Swapping residues in a nanobody against a DUF952 protein

The starting design is a 118-residue nanobody that lies across helices and strands of its target, a DUF952 domain-containing protein from Xanthomonadales, using its framework as well as all three CDRs.

Target sequence: MITSSGPRPAHIFHFADATQWAEQRLCGEYAPPGWEREGFIHCATAEQIPGVAQRHLQGRTNLLRLTLAAADLGDCLRYDWSEASGDWYPHVYSPIPVSAVCAAEIFLPEQGSVA

Starting nanobody: QVQLVETGGGLVQPGGSLKLSCAASGSIRPFDFPGWYRQAPGKQRELVATMFNGVPLPSEDSVKGRFTISRDNAKNTVYLQMNSLKPEDTAVYYCNADNLQRNGEDYWGQGTQVTVSS

Predicted complex (target, then binder):
Amino acid sequence: MITSSGPRPAHIFHFADATQWAEQRLCGEYAPPGWEREGFIHCATAEQIPGVAQRHLQGRTNLLRLTLAAADLGDCLRYDWSEASGDWYPHVYSPIPVSAVCAAEIFLPEQGSVA
Amino acid sequence: QVQLVETGGGLVQPGGSLKLSCAASGSIRPFDFPGWYRQAPGKQRELVATMFNGVPLPSEDSVKGRFTISRDNAKNTVYLQMNSLKPEDTAVYYCNADNLQRNGEDYWGQGTQVTVSS
């Protein structure tokens, strides 16, 4: 049992399409198109990023890594079990307030790192 | 700190062209994710062109094929070439250099008026 032991990190990460970020941030919040079908926004801890990049982000261009202050997400931040990955992942159950975004950085998924 | 100045606006007839410039001064990162936005009276500010890591991204249908963003790093300047202008393009045009948001701060210019009228 690995996933719920220890303190939750102060920062979590979301991978956004650059155009969607540029369009939506003017309204004060961001959510990926179609997020309503699941009812939450997928995020990752720093340690989970390499796995997320390998499984889900390969071949994607125009990505930003958004750094989110967990404290600014309140009760909308929950950790849910992912059967496919065998780990607990942070999910945000509302659009992300732009005020919770500490940084937005160009992300290169083939390198697994910010540019 | 960072100052952005838009120039190149003006009055133009339908079908005409304008080239807007956005010059940055002060200590700023290269224009890696700049954007041009516009706001018509009574409307919300909207993105019209953006560039991501040196590559222009596809535009919205309303300006597709007519507006082109470009960058000159030596002059720390971003441009918007506007062709085949229509009356519905009338707006104040703003540039933004900080789509890579830091500490909650945005860097916007004061805007330049573009008026398309016969």
């Amino acid at each position: 049992m690995i996933t719920s032991s220890g303190p939750r990190p102060a920062h979590i990460f979301h991978f956004a399409d650059a155009t969607q970020w540029a369009e939506q941030r003017l309204c004060g919040e961001y959510a990926p198109p179609g997020w309503e079908r699941e009812g939450f926004i997928h995020c990752a801890t720093a340690e989970q990023i390499p796995g997320v990049a390998q499984r889900h982000l390969q071949g994607r261009t125009n990505l930003l890594r958004l750094t989110l202050a967990a404290a600014d997400l309140g009760d909308c931040l929950r950790y849910d079990w992912s059967e496919a990955s065998g780990d607990w992942y942070p999910h945000v159950y509302s659009p992300i307030p732009v005020s919770a975004v500490c940084a937005a950085e160009i992300f290169l998924p083939e390198q697994g790192s910010v540019a | 700190q960072v100052q952005l100045v838009e120039t190149g606006g003006g009055l133009v007839q339908p079908g005409g062209s304008l080239k807007l410039s956005c010059a940055a001064s002060g200590s700023i990162r290269p224009f890696d994710f700049p954007g041009w936005y516009r706001q018509a009276p009574g409307k919300q500010r909207e993105l019209v062109a953006t560039m991501f890591n040196g590559v222009p991204l596809p535009s919205e249908d309303s300006v597709k094929g007519r507006f082109t963003i470009s960058r000159d790093n030596a002059k720390n300047t971003v441009y918007l070439q506007m062709n085949s202008l229509k009356p519905e393009d009338t707006a104040v045009y703003y540039c933004n250099a900080d789509n890579l948001q830091r500490n909650g701060e945005d860097y916007w210019g004061q805007g330049t008026q573009v008026t398309v009228s016969s």

All structures and binding effects here are computed, not measured. Numbering runs sequentially along each chain, without an antibody scheme.

Binder F33 in CDR1 rests against target A18, A22 and L64, and binder F52 in CDR2 covers target A18, N62, L64 and I106. Framework residues Y37, R45 and W108 gather around target L26. In CDR3, N96 and N99 hydrogen-bond to target R25, which also forms a salt bridge with binder D106. Every swap is made in the binder, on the best design so far, which I call the template.

Trial 1 swaps F to M at position 33, F to R at 52, D to Q at 98 and L to F at 100. Relative to the template, this is predicted to bind far worse. No reliable pose emerges, so the new contacts are unknown. Removing both rings from the mostly nonpolar patch around target A18 and L64 is a plausible cause, but no swap can be singled out.

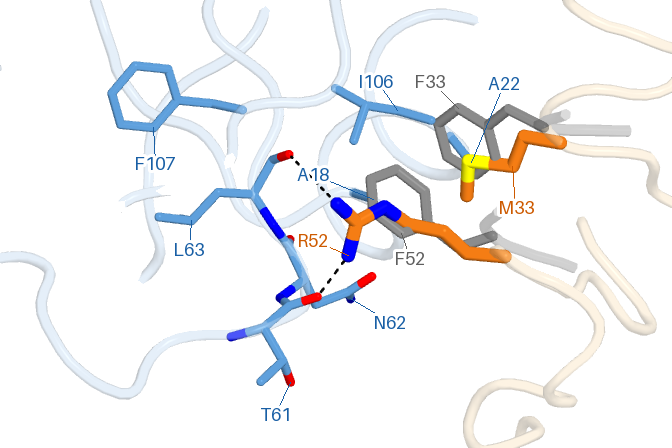
F to R at 52 and F to M at 33 near target A18, A22, N62 and I106, with old side chains gray, new ones orange and target residues blue. In every panel, a dashed line is a polar contact in that particular model; the description keeps to bonds found in a majority of the models.

Trial 2 swaps N to S at position 53 and L to F at 57. The predicted verdict is a badly impaired binder. In the template, binder N53 leans on target I106, while binder L57 only grazes target A18, T19 and N62. The variant cannot be placed with confidence, and those modest contacts do not explain so large a drop.

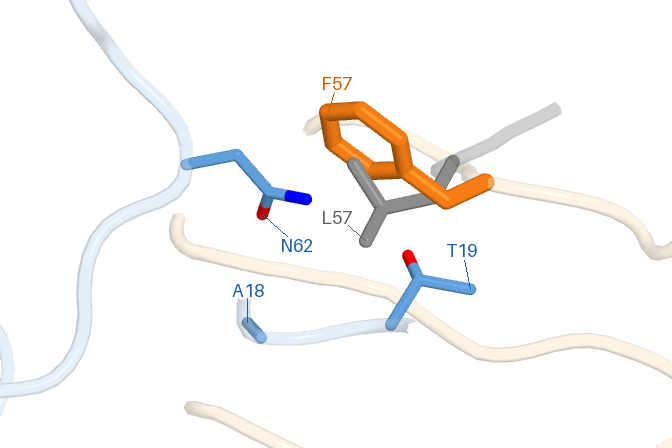
L to F at 57, with target A18, T19 and N62.

Trial 3 swaps F to Y at position 33. Honestly, the prediction looks like a big step backward. The tyrosine keeps target A18 and L64 and hydrogen-bonds to the A18 backbone, but loses A22, while binder L57 picks up target N62. Burying a hydroxyl in this nonpolar spot may cost more than the new bond repays.

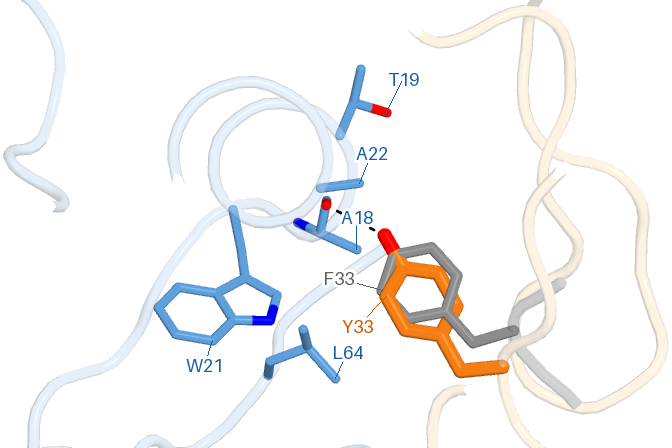
F to Y at 33, with target A18, W21, A22 and L64.

Trial 4 swaps F to G at position 52, N to Q at 53, L to F at 100 and D to N at 106. This variant is expected to bind far more weakly than the template. There is no trustworthy pose to inspect. Glycine cannot cover the surface the ring did, and asparagine lacks the charge for a salt bridge with target R25, so either might contribute.

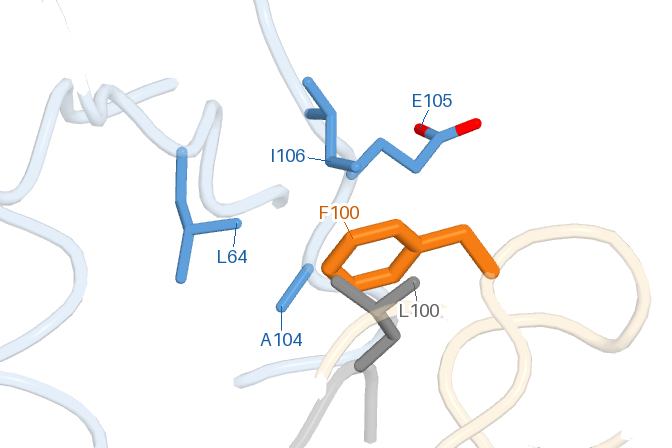
L to F at 100, laid onto the earlier design's pose beside target L64, A104, E105 and I106.

Trial 5 swaps F to M at position 33, this time alone. Modelled engagement of the target wanes. Methionine holds on to target A18 but gives up A22 and L64, although binder L57 again gains target N62. Being hydrophobic is apparently not enough: together with the tyrosine result, this suggests the site prefers a broad ring with no polar tip.

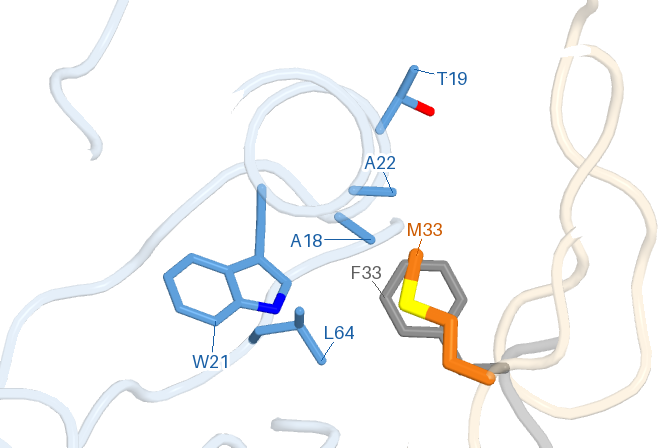
F to M at 33, with target A18, W21, A22 and L64.

Trial 6 swaps N to D at position 99. This is predicted to bind worse than the template. An acid near target R25 sounds attractive, but the asparagine's hydrogen bond to that arginine disappears, and the aspartate finds no lasting partner. With binder D106 already paired to the arginine, another negative charge may be hard to accommodate.

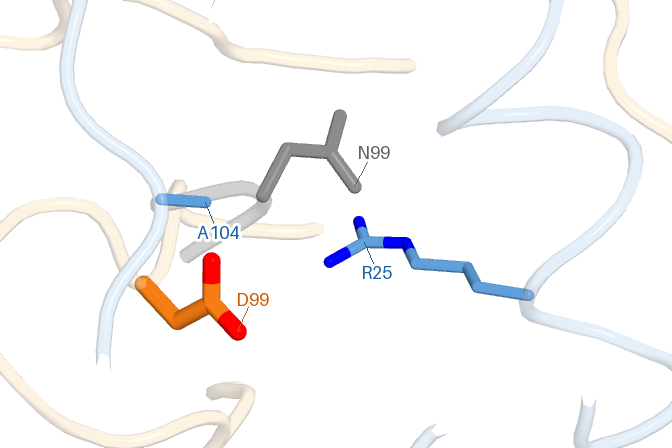
N to D at 99 near target R25 and A104, with the old binder laid onto the new pose.

Trial 7 swaps F to L at position 52. The computed verdict is an improved binder. Leucine keeps target A18, N62 and I106 while letting go of L64. Elsewhere, binder N99 gains target A22 and binder N53 leaves target I106. A smaller hydrophobic side chain may let the neighboring loops settle more comfortably. L52 goes into the template.

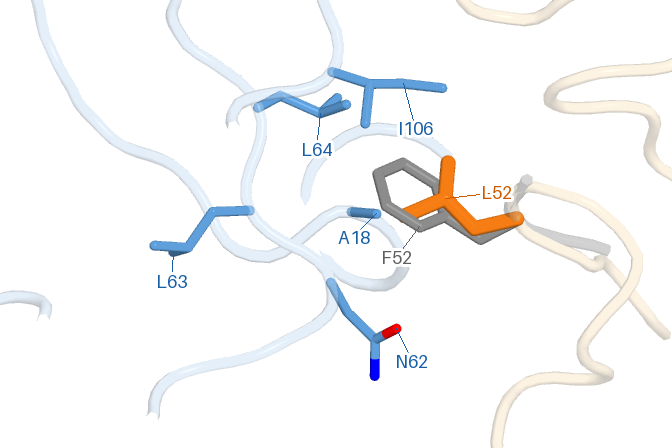
F to L at 52, with target A18, N62, L64 and I106.

Trial 8 swaps L to V at position 100 and D to F at 106. In the model, this looks like a step backward. Valine keeps target A104 but trades target L64 for target E105, and phenylalanine lies against target R25 in place of the salt bridge. Binder F33 also loses target A22, binder R45 loses target L26, and binder N99 loses its backbone hydrogen bond to target W21. Either swap could be responsible.

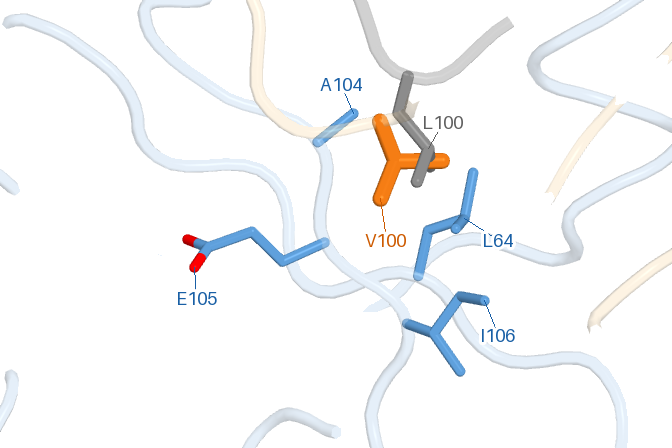
L to V at 100, with target L64, A104, E105 and I106.

Trial 9 swaps G to P at position 54, P to F at 58, N to R at 99 and E to I at 105. Expect much weaker binding than the template's. No convincing pose is found. Of the replaced residues, only N99 is well engaged, with target W21, A22 and R25. An arginine there might repel R25, and moving prolines around could distort CDR2.

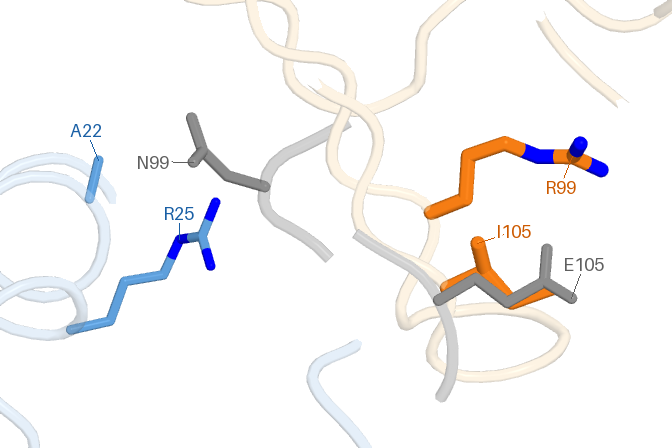
N to R at 99 and E to I at 105, laid onto the earlier design's pose near target A22 and R25.

Trial 10 swaps F to I at position 33 and D to Y at 106. Predicted engagement falls sharply, and the binder has no dependable placement. It gives up both the ring against target A18, A22 and L64 and the charge facing target R25, though the effects cannot be separated.

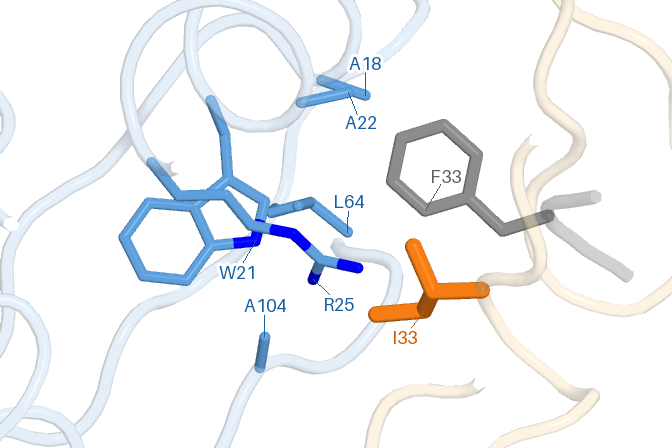
F to I at 33, with target A18, W21, A22 and L64.

Trial 11 swaps L to D at position 52 and D to Y at 106. Compared with the template, it is predicted to bind far worse. The pose is again uncertain, so only chemistry guides us: a charge arrives where leucine covers target A18, N62 and I106, while the charge that pairs with target R25 is removed.

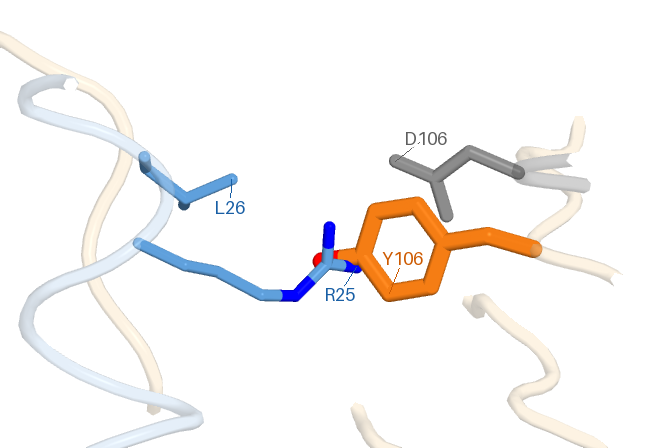
D to Y at 106, laid onto the earlier design's pose beside target R25 and L26.

Trial 12 swaps V to Q at position 55, D to L at 98, Q to G at 101 and R to P at 102. The prediction comes back as a better binder. Binder L98 now rests against target R25, where the aspartate had no stable contact. Binder Q101's contacts with R25 go, and G101 instead makes a backbone-to-backbone hydrogen bond with target A104. Binder P102 only brushes the target, and Q55 makes no lasting contact. Binder N53 regains target I106, while binder N99 loses target W21, A22 and R25.

My reading is that CDR3 profitably trades several polar contacts for nonpolar packing and backbone pairing, but no swap earns the credit alone. All four join the template.

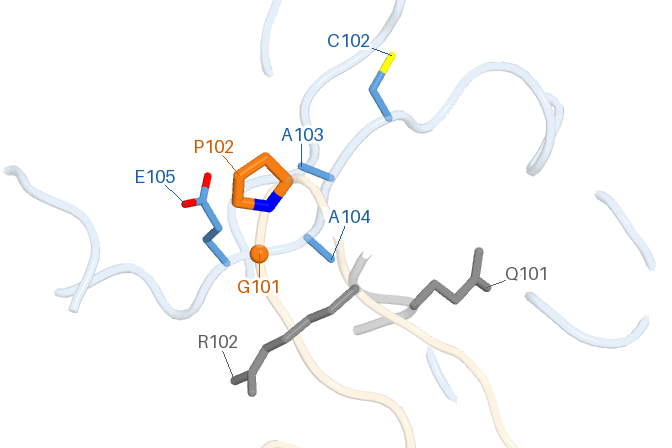
Q to G at 101 and R to P at 102 near target C102, A103, A104 and E105, with the old binder laid onto the new pose.

Trial 13 swaps P to F at position 102 and D to W at 106. Frankly, the modelled mutant looks like a major setback. Binder F102 skims the target much as the proline does, and tryptophan lies against target R25 without a salt bridge. Binder L100 loses target L64, though binder L52 gains target A18. The missing charge is my main suspect, but it is not isolated.

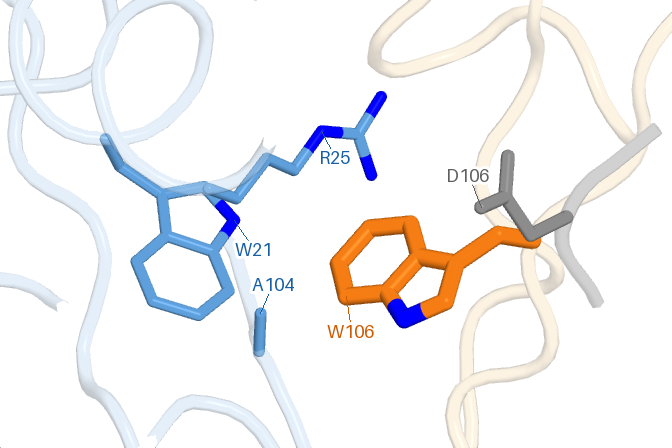
D to W at 106, with target W21, R25 and A104.

Trial 14 swaps P to V at position 34 and P to A at 56. This variant is predicted to bind more strongly than the template. Neither position has a steady hold on the target before or after, yet the pose shifts. Binder F33 leaves target A18 and A22 and gains A104, binder Y37 settles against target A22, and binder L52 leaves target N62. Binder E46 also approaches target E23, a potentially repulsive pairing.

In this pose, binder L100 lies against target W21 and the stretch from V101 to A104, and binder G101 pairs with the backbone of target V101. Proline restricts the backbone, so removing one or both may let the loops reseat. Both swaps are carried forward.

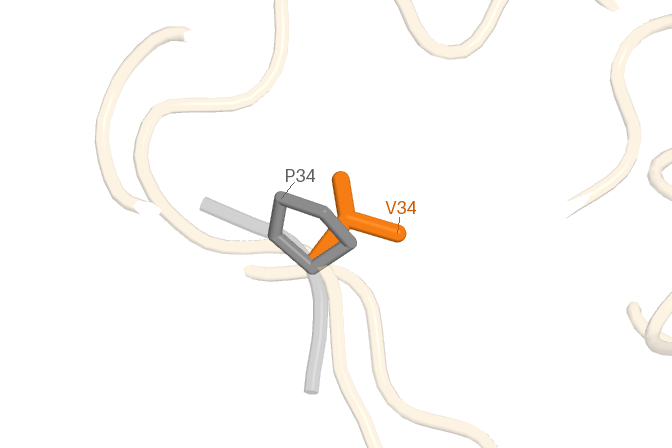
P to V at 34, with the old binder laid onto the new pose and no target residue close enough to draw.

Trial 15 swaps G to L at position 101 and D to W at 106. Computed engagement drops steeply. The backbone bond to target V101 and the salt bridge to target R25 both vanish, with tryptophan merely resting on the arginine. The pose shifts, taking binder F33 from target A104 back to A22. Glycine may permit a backbone shape that leucine disfavors, although either swap could do the damage.

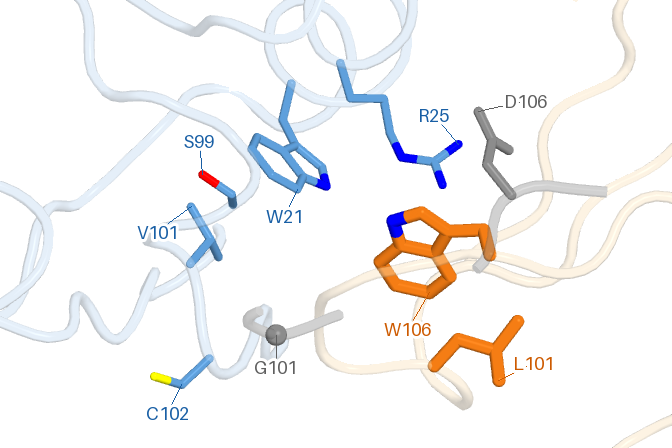
D to W at 106 and G to L at 101, with target W21, R25, V101 and C102.

Trial 16 swaps L to F at position 100 alone. Relative to the template, its predicted binding is worse. The ring touches the same target residues as leucine, W21 and V101 through A104, so the differences lie elsewhere. Binder F33 moves from target L64 and A104 to A22 and R25, and binder R45 loses target L26, though binder N53 gains a hydrogen bond to the target A104 backbone. The extra bulk seems to displace neighboring contacts.

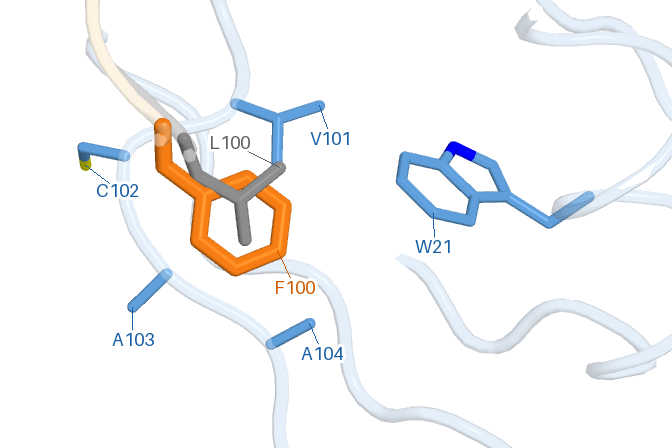
L to F at 100, with target W21, V101, C102, A103 and A104.

Trial 17 swaps L to M at position 52, N to K at 53, P to Q at 58 and L to Y at 100. The modelled verdict is a severely impaired binder. In a shifted pose, binder Y100 lacks leucine's contacts with target W21 and V101, and binder Q58 lacks proline's with target N62. Position 52 moves from target A104 and E105 to L64 and I106, binder K53 hardly reaches the target, and binder F33 loses target L64. Crowding at 100 would fit the phenylalanine result, but the other swaps may matter too.

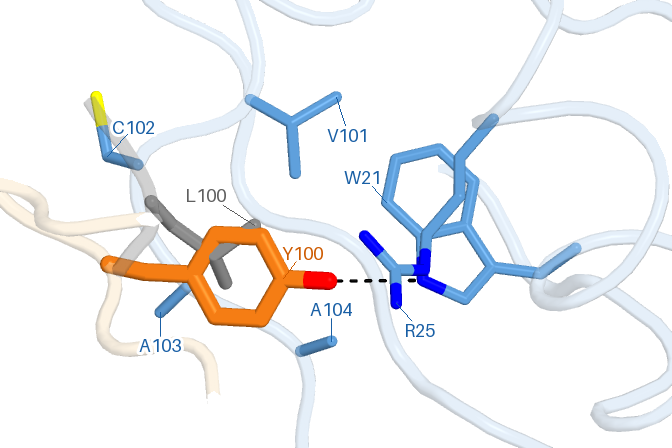
L to Y at 100, with target W21, R25 and V101 through A104.

Trial 18 swaps P to K at position 58 and G to E at 101. Binding is expected to be far weaker than the template's. Lysine loses the packing against target N62 and only grazes T19, while glutamate loses the backbone bond to target V101 and finds no substitute. The pose shifts, and binder F33 comes off target A104. As with leucine at 101, a side chain there may spoil the backbone pairing, though again a second swap clouds the picture.

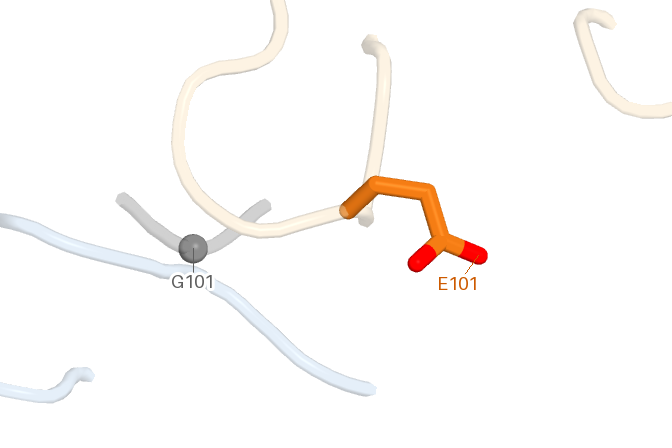
G to E at 101, with the old binder laid onto the new pose and no target residue near enough to show.

The best design overall is the one from trial 14, which has a confidently modelled interface and is predicted to bind far better than the start. It carries V34, L52, Q55, A56, L98, G101 and P102.

Final nanobody: QVQLVETGGGLVQPGGSLKLSCAASGSIRPFDFVGWYRQAPGKQRELVATMLNGQALPSEDSVKGRFTISRDNAKNTVYLQMNSLKPEDTAVYYCNALNLGPNGEDYWGQGTQVTVSS

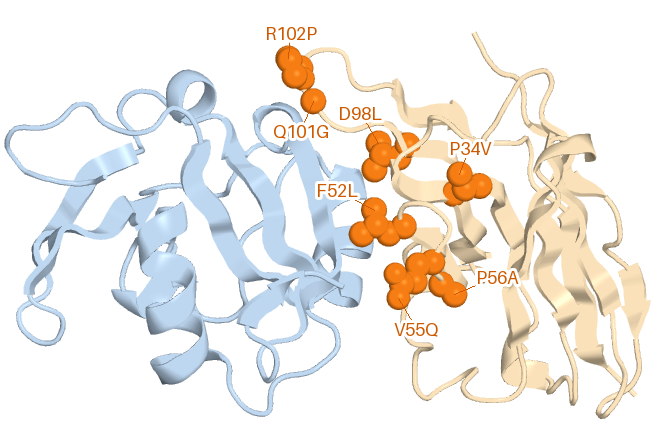
The whole final complex, with the target pale blue, the binder pale orange and side chains that differ from the start as orange spheres.

So what does this target want? The predictions favor well-fitted nonpolar side chains on the patch around target W21, L64 and A104. That means phenylalanine at binder position 33, where tyrosine and methionine do worse, and leucine at 52 and 100, where it beats phenylalanine in single swaps. Around target R25, the favored design has D106 for the salt bridge, N96 for a hydrogen bond and L98 for packing. Every variant lacking D106 fares worse, although each carries other swaps. Binder Y37, R45 and W108 cover target L26, and binder L47 lies on target T19, A22 and E23, but these framework positions are untested.

The predictions also favor glycine at binder position 101, pairing with the target backbone, and valine and alanine in place of the prolines at 34 and 56, all on evidence from combined swaps. That does not extend to every proline, since variants replacing binder P58 or P102 do badly. What the predictions argue against is a hydroxyl at 33, an acid at 99 and aromatic bulk at 100, and, less certainly, a charge at 52, a side chain at 101 or the loss of the acid at 106.